# Replacements in an antibody Fv directed at the KH domain of Era

The binder, an antibody Fv, covered the β-strands, neighbouring helices and C-terminal tail of the type-2 KH domain of the GTPase Era from Fusobacterium nucleatum subsp. nucleatum. This surface combined an exposed tryptophan and aliphatic side chains with lysines and aspartates. None of the binders was made or assayed; all structures and effects on binding were predicted.

Target sequence: TRDEIPHSVAIEIINVERKEGKKDKFDINIYVERDSQKGIIIGKDGKMLKEIGVEARKEIEELLGEKIYLGLWVKVKD

Starting Fv: VH: QVQLQQSGPELVRPGVSVKISCKGSGYTSSYYQMHWVKQSHAESLEWIGVILSFDGVTNYNQKFKDKATMTVDISSSTAYLELARLTSEDSAIYYCARLHYSSDGLGYWGQGTLVTVSS VL: DIVMTQTPKFLLVSAGDKVTITCKASQSVSHYLTWYQQKPGQSPKLLIYYASRRYAGVPDRFTGSGYGTDFTFTISTVQAEDLAVYFCQQSYNILYTFGGGTKVEIK

The predicted pose of the binder on its target:
């Protein structure tokens, strides 16, 4: 996946969880406008969402200087 | 057709752990969210948490964070809920439920697993 | 946690009556509100998602409405097979919560 997000997609960090002795966990919602766009973002067997997650995690880790767990959740925007 | 089959009833003594399985079939994708729900009585549903199939990322209801551990085995399409240090308050029916892709709703439910903690 | 307050707790109605159940959220959940039906001895069954959208195979007599904090579920003409406990559930944030349930009985 590339850094580009379609115009119909929005993102939001919805949770940051810190545990003693473990990586921090970030949860991010990816909002799409319609049910059909949900499938596009997820991709076949979740492949596209996984690729988005790998790239996002790398960028966040580089910015923060630490390793993290990253949760990506796709939701239909109201 | 998505179907979820849970492991059978458990009768256990206080202080032990139990591990409930939830085997899925009819999946068209290896990506899914598996949710777990506790039902102590007919008018009480409590959300335990969710686990993502492809990377095992979890979110727990804070009430269950020290009680429950969710895992998933993608190769067998089986999700697990482990409940630790059981007390009588843990006696309940436990459901696995899968999110329907087109909604945030839990469209597919297992039959439930009755856990009874005897004194 | 977002608390979902469901009223009433119990309804005794006659076949053909209109049933109205409300669900109030402690903070806005936008349209991320789901209604479930659980008949005796069965697992919950999804009826309404995104506050007002009927799940596949759900009869037209079941409807939902609302946005933000105040949500309504209606059975326009209740039938004997609608005897169940009904639950609302928010999915606005990562931590889902259920309402306390409404038991509907048919006399």
């Amino acid at each position: 996946t590339r850094d580009e997000i379609p115009h119909s997609v929005a993102i939001e960090i919805i949770n940051v969880e810190r545990k003693e002795g473990k990586k921090d966990k970030f949860d991010i919602n990816i909002y799409v406008e319609r049910d059909s766009q949900k499938g596009i973002i997820i991709g076949k067997d979740g492949k596209m969402l996984k690729e988005i997650g790998v790239e996002a995690r790398k960028e966040i880790e580089e910015l923060l200087g630490e390793k993290i767990y990253l949760g990506l959740w796709v939701k239909v925007k109201d | 057709q998505v179907q979820l089959q849970q492991s059978g009833p458990e009768l256990v003594r206080p202080g032990v752990s139990v591990k409930i399985s939830c085997k899925g079939s009819g999946y068209t994708s290896s990506y899914y969210q598996m949710h777990w729900v506790k039902q102590s009585h007919a008018e009480s549903l409590e959300w335990i948490g969710v686990i993502l199939s492809f990377d095992g990322v979890t979110n727990y209801n804070q009430k269950f964070k020290d009680k429950a551990t969710m895992t998933v085995d993608i190769s067998s399409s089986t999700a697990y809920l482990e409940l630790a240090r059981l007390t009588s308050e843990d006696s309940a029916i436990y459901y696995c439920a899968r999110l329907h892709y087109s909604s945030d709703g839990l469209g597919y439910w297992g039959q439930g697993t009755l856990v009874t903690v005897s004194s | 946690d977002i608390v979902m307050t469901q009223t009433p707790k119990f309804l005794l109605v006659s076949a053909g009556d209109k049933v109205t159940i409300t669900c109030k959220a402690s903070q806005s959940v936008s349209h991320y509100l789901t209604w479930y039906q659980q008949k005796p001895g069965q697992s919950p069954k999804l009826l309404i998602y995104y506050a007002s959208r009927r799940y596949a195979g759900v009869p037209d007599r079941f409807t939902g409405s609302g946005y933000g904090t105040d949500f309504t579920f209606t059975i326009s003409t209740v039938q004997a097979e609608d005897l169940a406990v009904y639950f609302c559930q928010q999915s606005y944030n990562i931590l889902y919560t259920f309402g306390g349930g409404t038991k509907v009985e048919i006399k």

Numbering is sequential along each chain. Binder residues are labelled VH or VL, and each variant was compared with its parent, the best design up to that point.

## Variant 1

VL H31F replaced a CDR-L1 histidine that lay against target D78 and hydrogen-bonded to the backbone of target V76. Predicted affinity increased, and the variant became the parent. Phenylalanine kept the packing but lost the hydrogen bond, and VH S30 lost its bond to the target D45 backbone. The position may suit a nonpolar ring, although no new contact explained the gain.

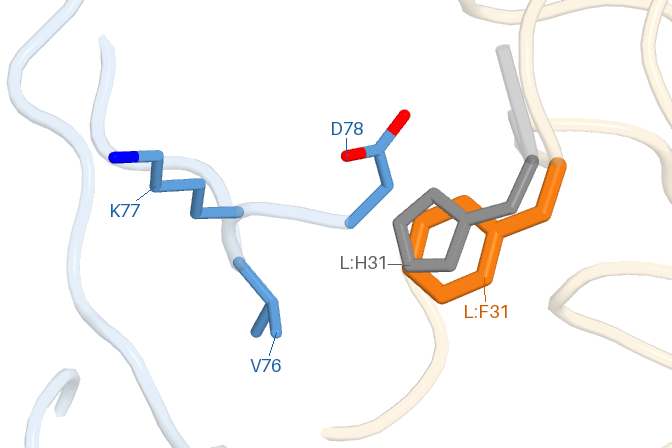
VL H31F is shown with the old side chain gray, the new one orange and target V76, K77 and D78 blue. Only one of the repeated predictions is pictured each time, with dashes for its possible hydrogen bonds; the text follows the consensus of the predictions, so the two can differ.

## Variant 2

VH V50A, VH F54P, VH V57T and VL F31D altered residues touching, respectively, target W73, L49 and K50, G71, and D78. By the model, the variant was far less likely to bind. It could not be placed reliably. Reduced nonpolar packing or repulsion between the new aspartate and target D78 may have contributed.

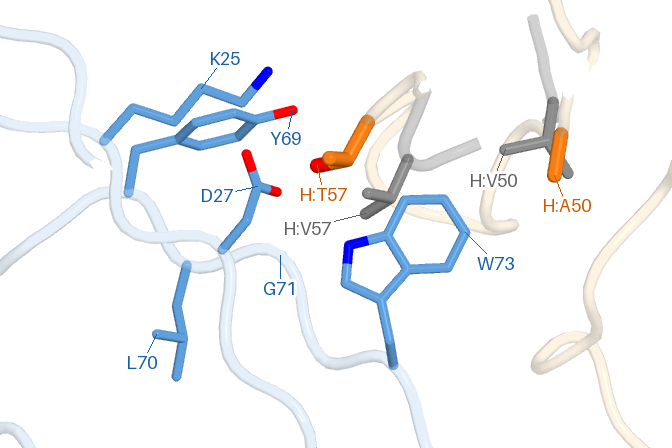
VH V57T and VH V50A are shown with target K25, G71 and W73.

## Variant 3

VH D55N changed a residue that grazed target L70, while VH L99P, G105A and G107A changed CDR-H3 residues without persistent contacts. The combination was predicted to weaken binding. No dependable pose emerged; adding proline and removing glycines may have restricted the loop's shape.

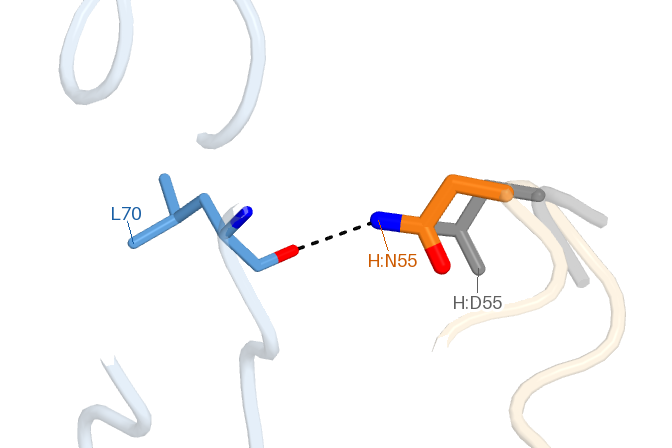
VH D55N is shown beside target L70.

## Variant 4

VH L52T replaced a leucine resting on target W73, and VL S30I a serine that touched and hydrogen-bonded to target D78. Predicted affinity decreased. Threonine scarcely reached the tryptophan, and isoleucine met the aspartate without a hydrogen bond. These losses apparently outweighed packing gained elsewhere on target I42 and K77.

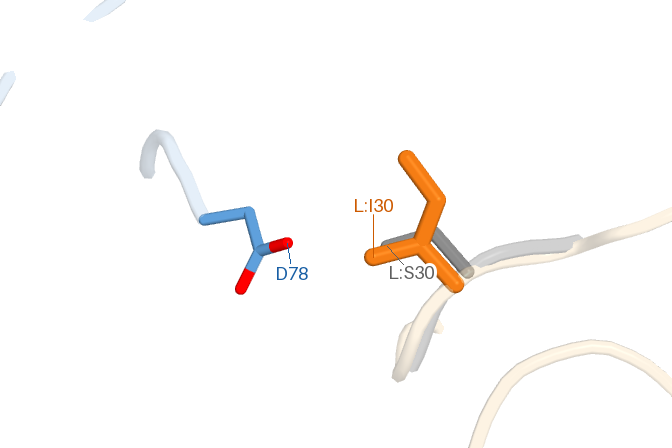
VL S30I is shown beside target D78.

## Variant 5

VH S30V alone replaced a CDR-H1 serine that only brushed target D45 in the parent. The model rated this variant less likely to bind. Its pose was uncertain, but a small hydroxyl side chain plausibly suited the nearby carboxylate better than a branched hydrocarbon did.

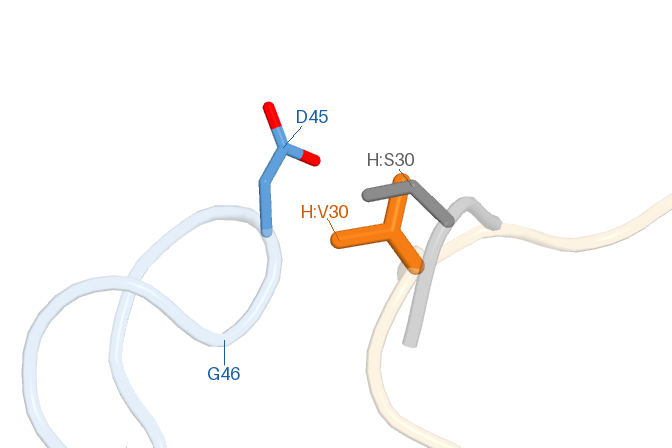
VH S30V is shown with target D45 and G46.

## Variant 6

VH T28S, at a position without lasting contact, accompanied VL F31R, which replaced the ring against target D78. Predicted affinity decreased sharply. No reliable complex was obtained, so the contacts offered no explanation.

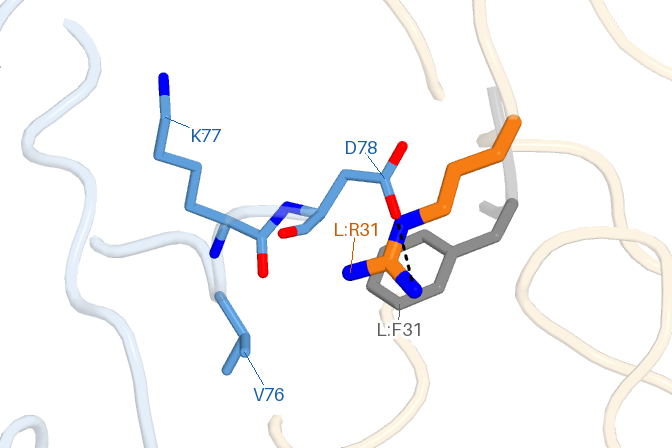
VL F31R is shown with target V76, K77 and D78.

## Variant 7

VH F54I replaced a ring lying on target L49 and K50, and VH Y101E a residue whose backbone hydrogen-bonded to target K38. The pair was predicted to strengthen binding and was carried forward. Isoleucine only skimmed target D45, G46 and K50, and glutamate hardly reached target K38. These sparse contacts did not explain the gain, although attraction between glutamate and lysine could have helped.

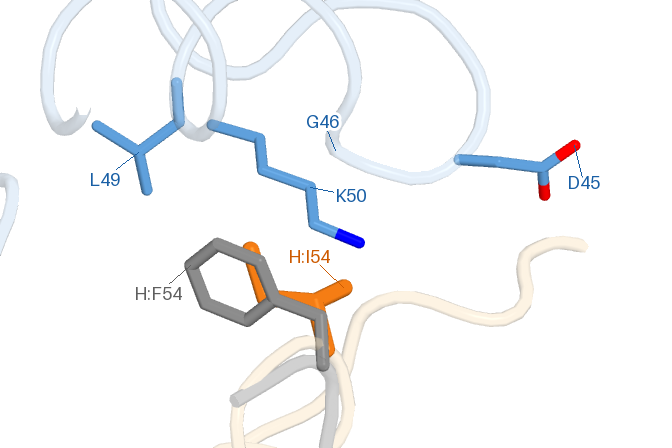
VH F54I is shown with target D45, G46, L49 and K50.

## Variant 8

VH L52Q and I54Y changed residues that rested on target W73 and brushed target D45, G46 and K50, respectively. VL F31R and I94R replaced side chains against target D78 and target I14 and N15. Binding was predicted to weaken greatly.

VL R94 formed a salt bridge with target D27, touched target W73 and hydrogen-bonded to the strand backbones. VL R31 bonded to the target K77 backbone, and VH Y54 met target K50. However, VH Q52 left the tryptophan, and VH S30 lost a bond to target D45. The new polar contacts may not have repaid the cost of removing water from charged groups.

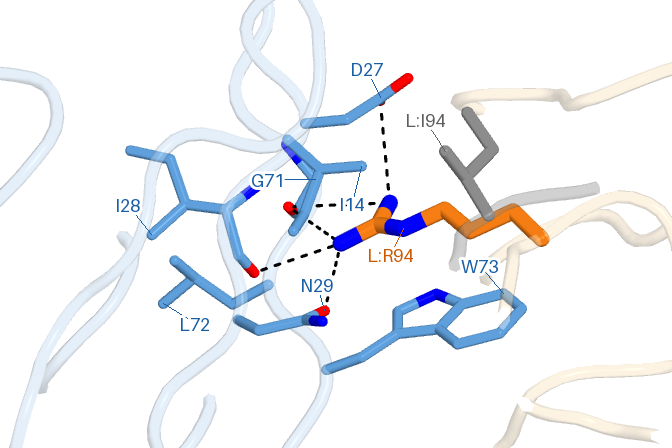
VL I94R is shown with target I14, D27, I28, G71 and W73.

## Variant 9

VH S30V and D104P replaced a hydrogen-bond partner of target D45 and a salt-bridge partner of target K38 and K75. VH V50I and VL F31G changed residues against target W73 and D78. The variant was much less likely to bind, by the model, and had no trustworthy pose. Loss of the salt bridges was one plausible cause among several.

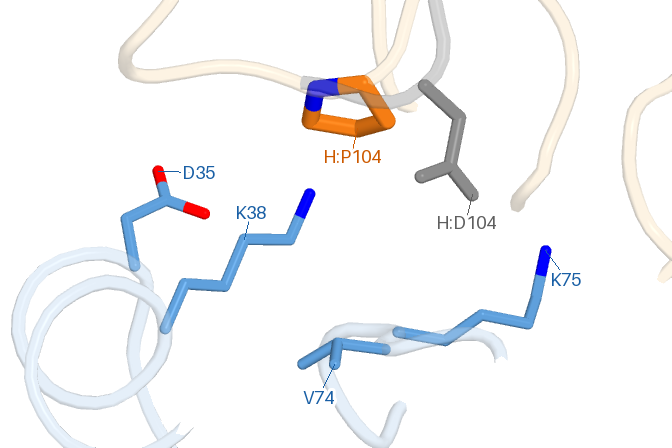
VH D104P, laid onto the parent's pose, is shown with target D35, K38 and K75.

## Variant 10

VH E101Y restored tyrosine where glutamate grazed target K38, and VL F31R replaced the ring on target D78. A large decrease in predicted affinity followed. Tyrosine touched target K38 and regained its backbone hydrogen bond, while arginine bonded to the target K77 backbone. These added bonds apparently could not offset losing the ring, the negative charge or both.

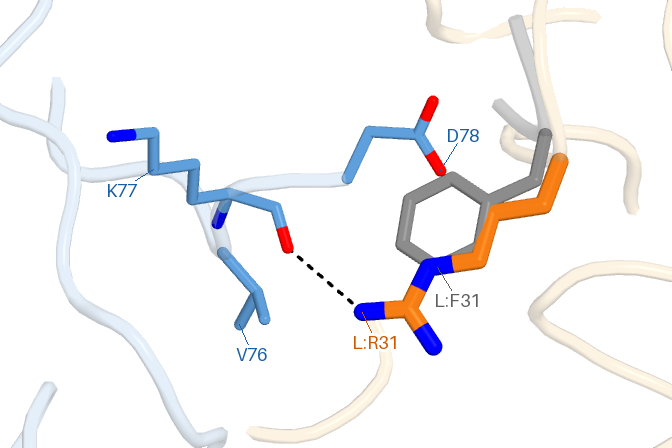
VL F31R is drawn beside target V76, K77 and D78.

## Variant 11

VL F31R, at the contact with target D78, was paired with VL N93S, at a position with no stable contact. Predicted affinity decreased. Arginine lay against target D78 and formed a salt bridge with it, while serine stayed unengaged. An exposed ion pair may have been worth less than phenylalanine packing.

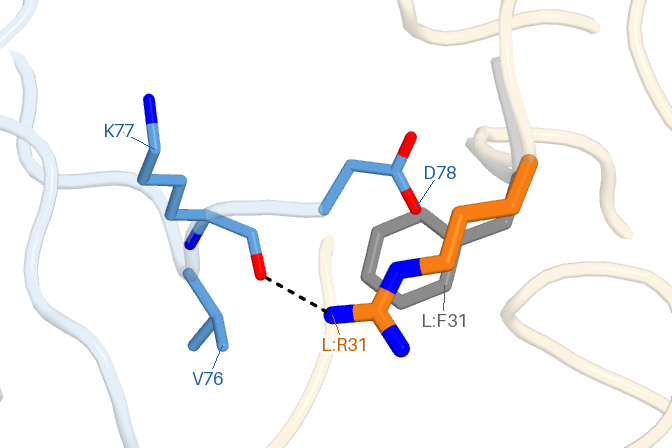
Target V76, K77 and D78 are shown around VL F31R.

## Variant 12

VH S29R changed a residue grazing target D45 and G46. VH L52G, VH V57P and VL Y50Q replaced side chains resting on target W73, G71 and V76, respectively. Together they were predicted to weaken binding markedly. The pose was unresolved, but reduced packing along the strands was a likely factor.

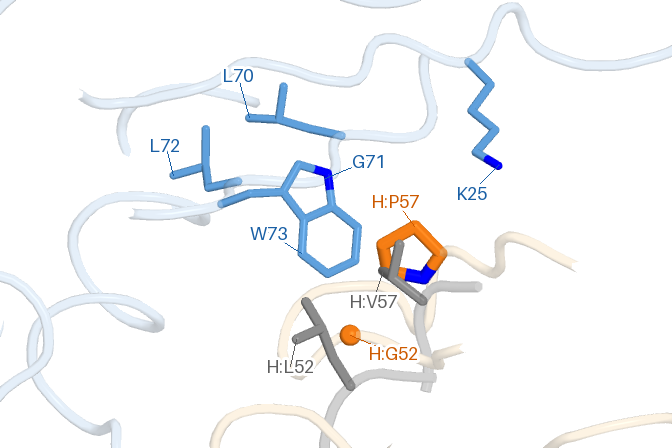
VH V57P and VH L52G are shown with target L70, G71, L72 and W73.

## Variant 13

VH V50L and L52A altered residues against target W73. VH S30A and D104W replaced the polar partners of target D45 and of target K38 and K75. The model found binding far less likely and gave no reliable placement. Reshaping the tryptophan contact or exchanging a carboxylate for a bulky ring could have been responsible.

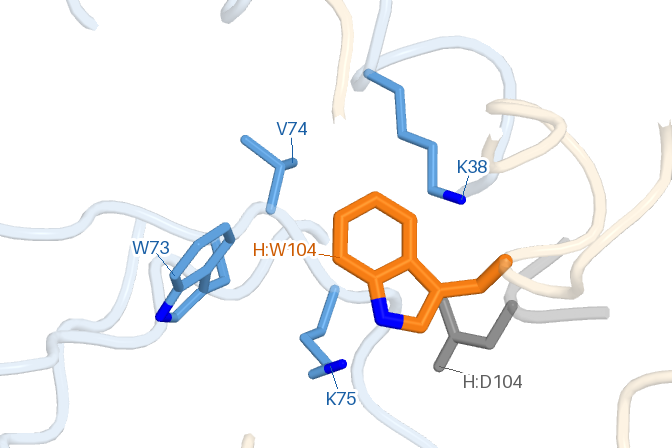
VH D104W is shown with target K38, W73 and K75.

## Variant 14

VH V57S replaced a valine against target G71, and VL Y32A a tyrosine that lay along target K75 and hydrogen-bonded to the target V76 backbone. Predicted affinity decreased steeply. No pose could be trusted; both smaller side chains probably gave up packing, and alanine lacked the tyrosine hydroxyl.

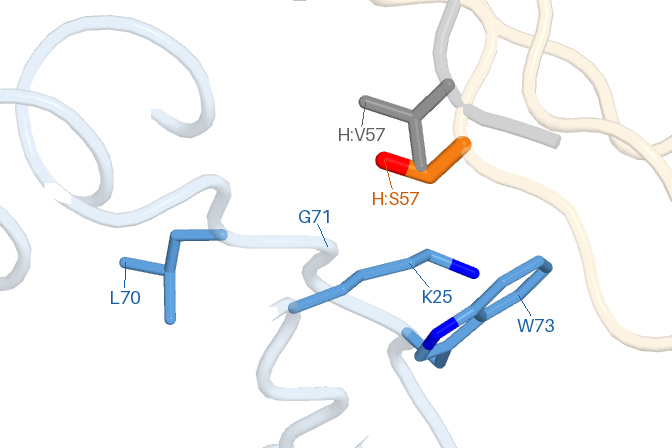
VH V57S is shown with target K25, L70, G71 and W73.

## Variant 15

VH V50Y and S102D changed residues touching target W73 and D35, and VH N59I one hydrogen-bonded to target K25. VL Y32M replaced the tyrosine engaging target K75 and V76. This set was predicted to weaken binding severely and yielded no dependable complex. Crowding at the tryptophan, repulsion from target D35 and lost hydrogen bonds were all possible causes.

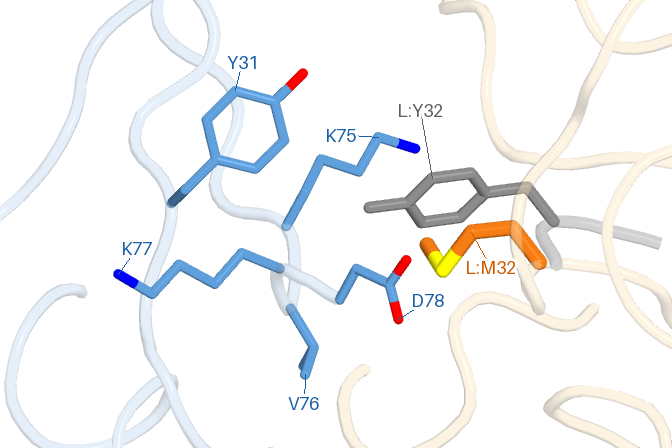
VL Y32M is shown with target K75, V76, K77 and D78.

## Variant 16

VL Y49T changed a framework residue without persistent contact, and VL Y92L a CDR-L3 residue that brushed target K75. The variant was more likely to bind, by the model, and became the parent. The leucine backbone hydrogen-bonded to target K75, while threonine remained unengaged. VL Y50 gained packing and a hydrogen bond with target D35, and VL N93 reached target I14. Removing one or both rings may have let their neighbours settle closer.

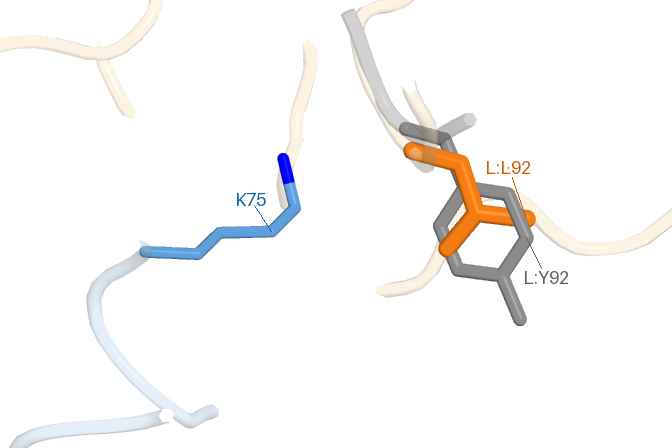
VL Y92L is shown beside target K75.

## Variant 17

VH T58D changed a residue whose backbone bonded to target K25, and VL R53K one salt-bridged to target D35. VH Y27W and VL Y96R fell at positions without stable contacts. Predicted affinity increased, and all four replacements were kept.

VH D58 retained the backbone bond, VL K53 only grazed target D35, and the other two stayed unengaged. Contacts were also lost between VH S102 and target D35, VH D104 and target K38, and VL N93 and target N29. The contacts thus left the gain unexplained, although negative charge near target K25 may have helped.

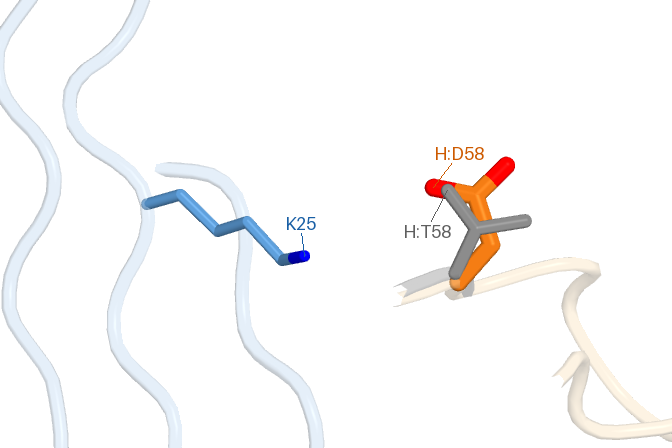
VH T58D is shown beside target K25.

## Final design

Variant 17 was the best overall, carrying VH Y27W, F54I, T58D and Y101E with VL H31F, Y49T, R53K, Y92L and Y96R. By the model, it was far more likely to bind than the starting Fv, and its interface was predicted with moderate confidence.

Final Fv: VH: QVQLQQSGPELVRPGVSVKISCKGSGWTSSYYQMHWVKQSHAESLEWIGVILSIDGVDNYNQKFKDKATMTVDISSSTAYLELARLTSEDSAIYYCARLHESSDGLGYWGQGTLVTVSS VL: DIVMTQTPKFLLVSAGDKVTITCKASQSVSFYLTWYQQKPGQSPKLLITYASKRYAGVPDRFTGSGYGTDFTFTISTVQAEDLAVYFCQQSLNILRTFGGGTKVEIK

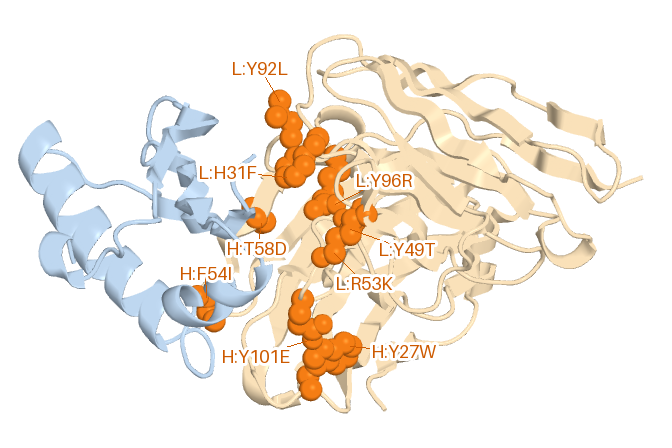
The final complex is shown with the target pale blue, the binder pale orange and side chains differing from the start as orange spheres.

## What the predictions favored

On the strands, the predictions favored aliphatic packing: VH V50, VH L52 and VL I94 around target W73, and VH V57 on target G71. On the helical side, the untested VH Y31 covered target I42, G46 and L49, and serine was preferred to valine at VH 30, beside target D45.

Near the C terminus, they favored aromatic side chains supported by polar partners. VL F31, Y32, Y50 and Y67 covered target K75, V76 and D78, VL S30 hydrogen-bonded to target D78, and acidic VH D104 paired with target K75. Acidic residues at VH 58 and 101, both near target lysines, appeared in improved variants, though neither was tested alone.

The predictions argued against charged residues or glycine at VL 31, loss of VL Y32 or VH D104, smaller or more polar side chains at the strand contacts, and new prolines in the VH loops. All of these came in combination, so their individual costs remained uncertain. Extra hydrogen bonds or salt bridges were not enough to raise predicted affinity when they displaced nonpolar side chains.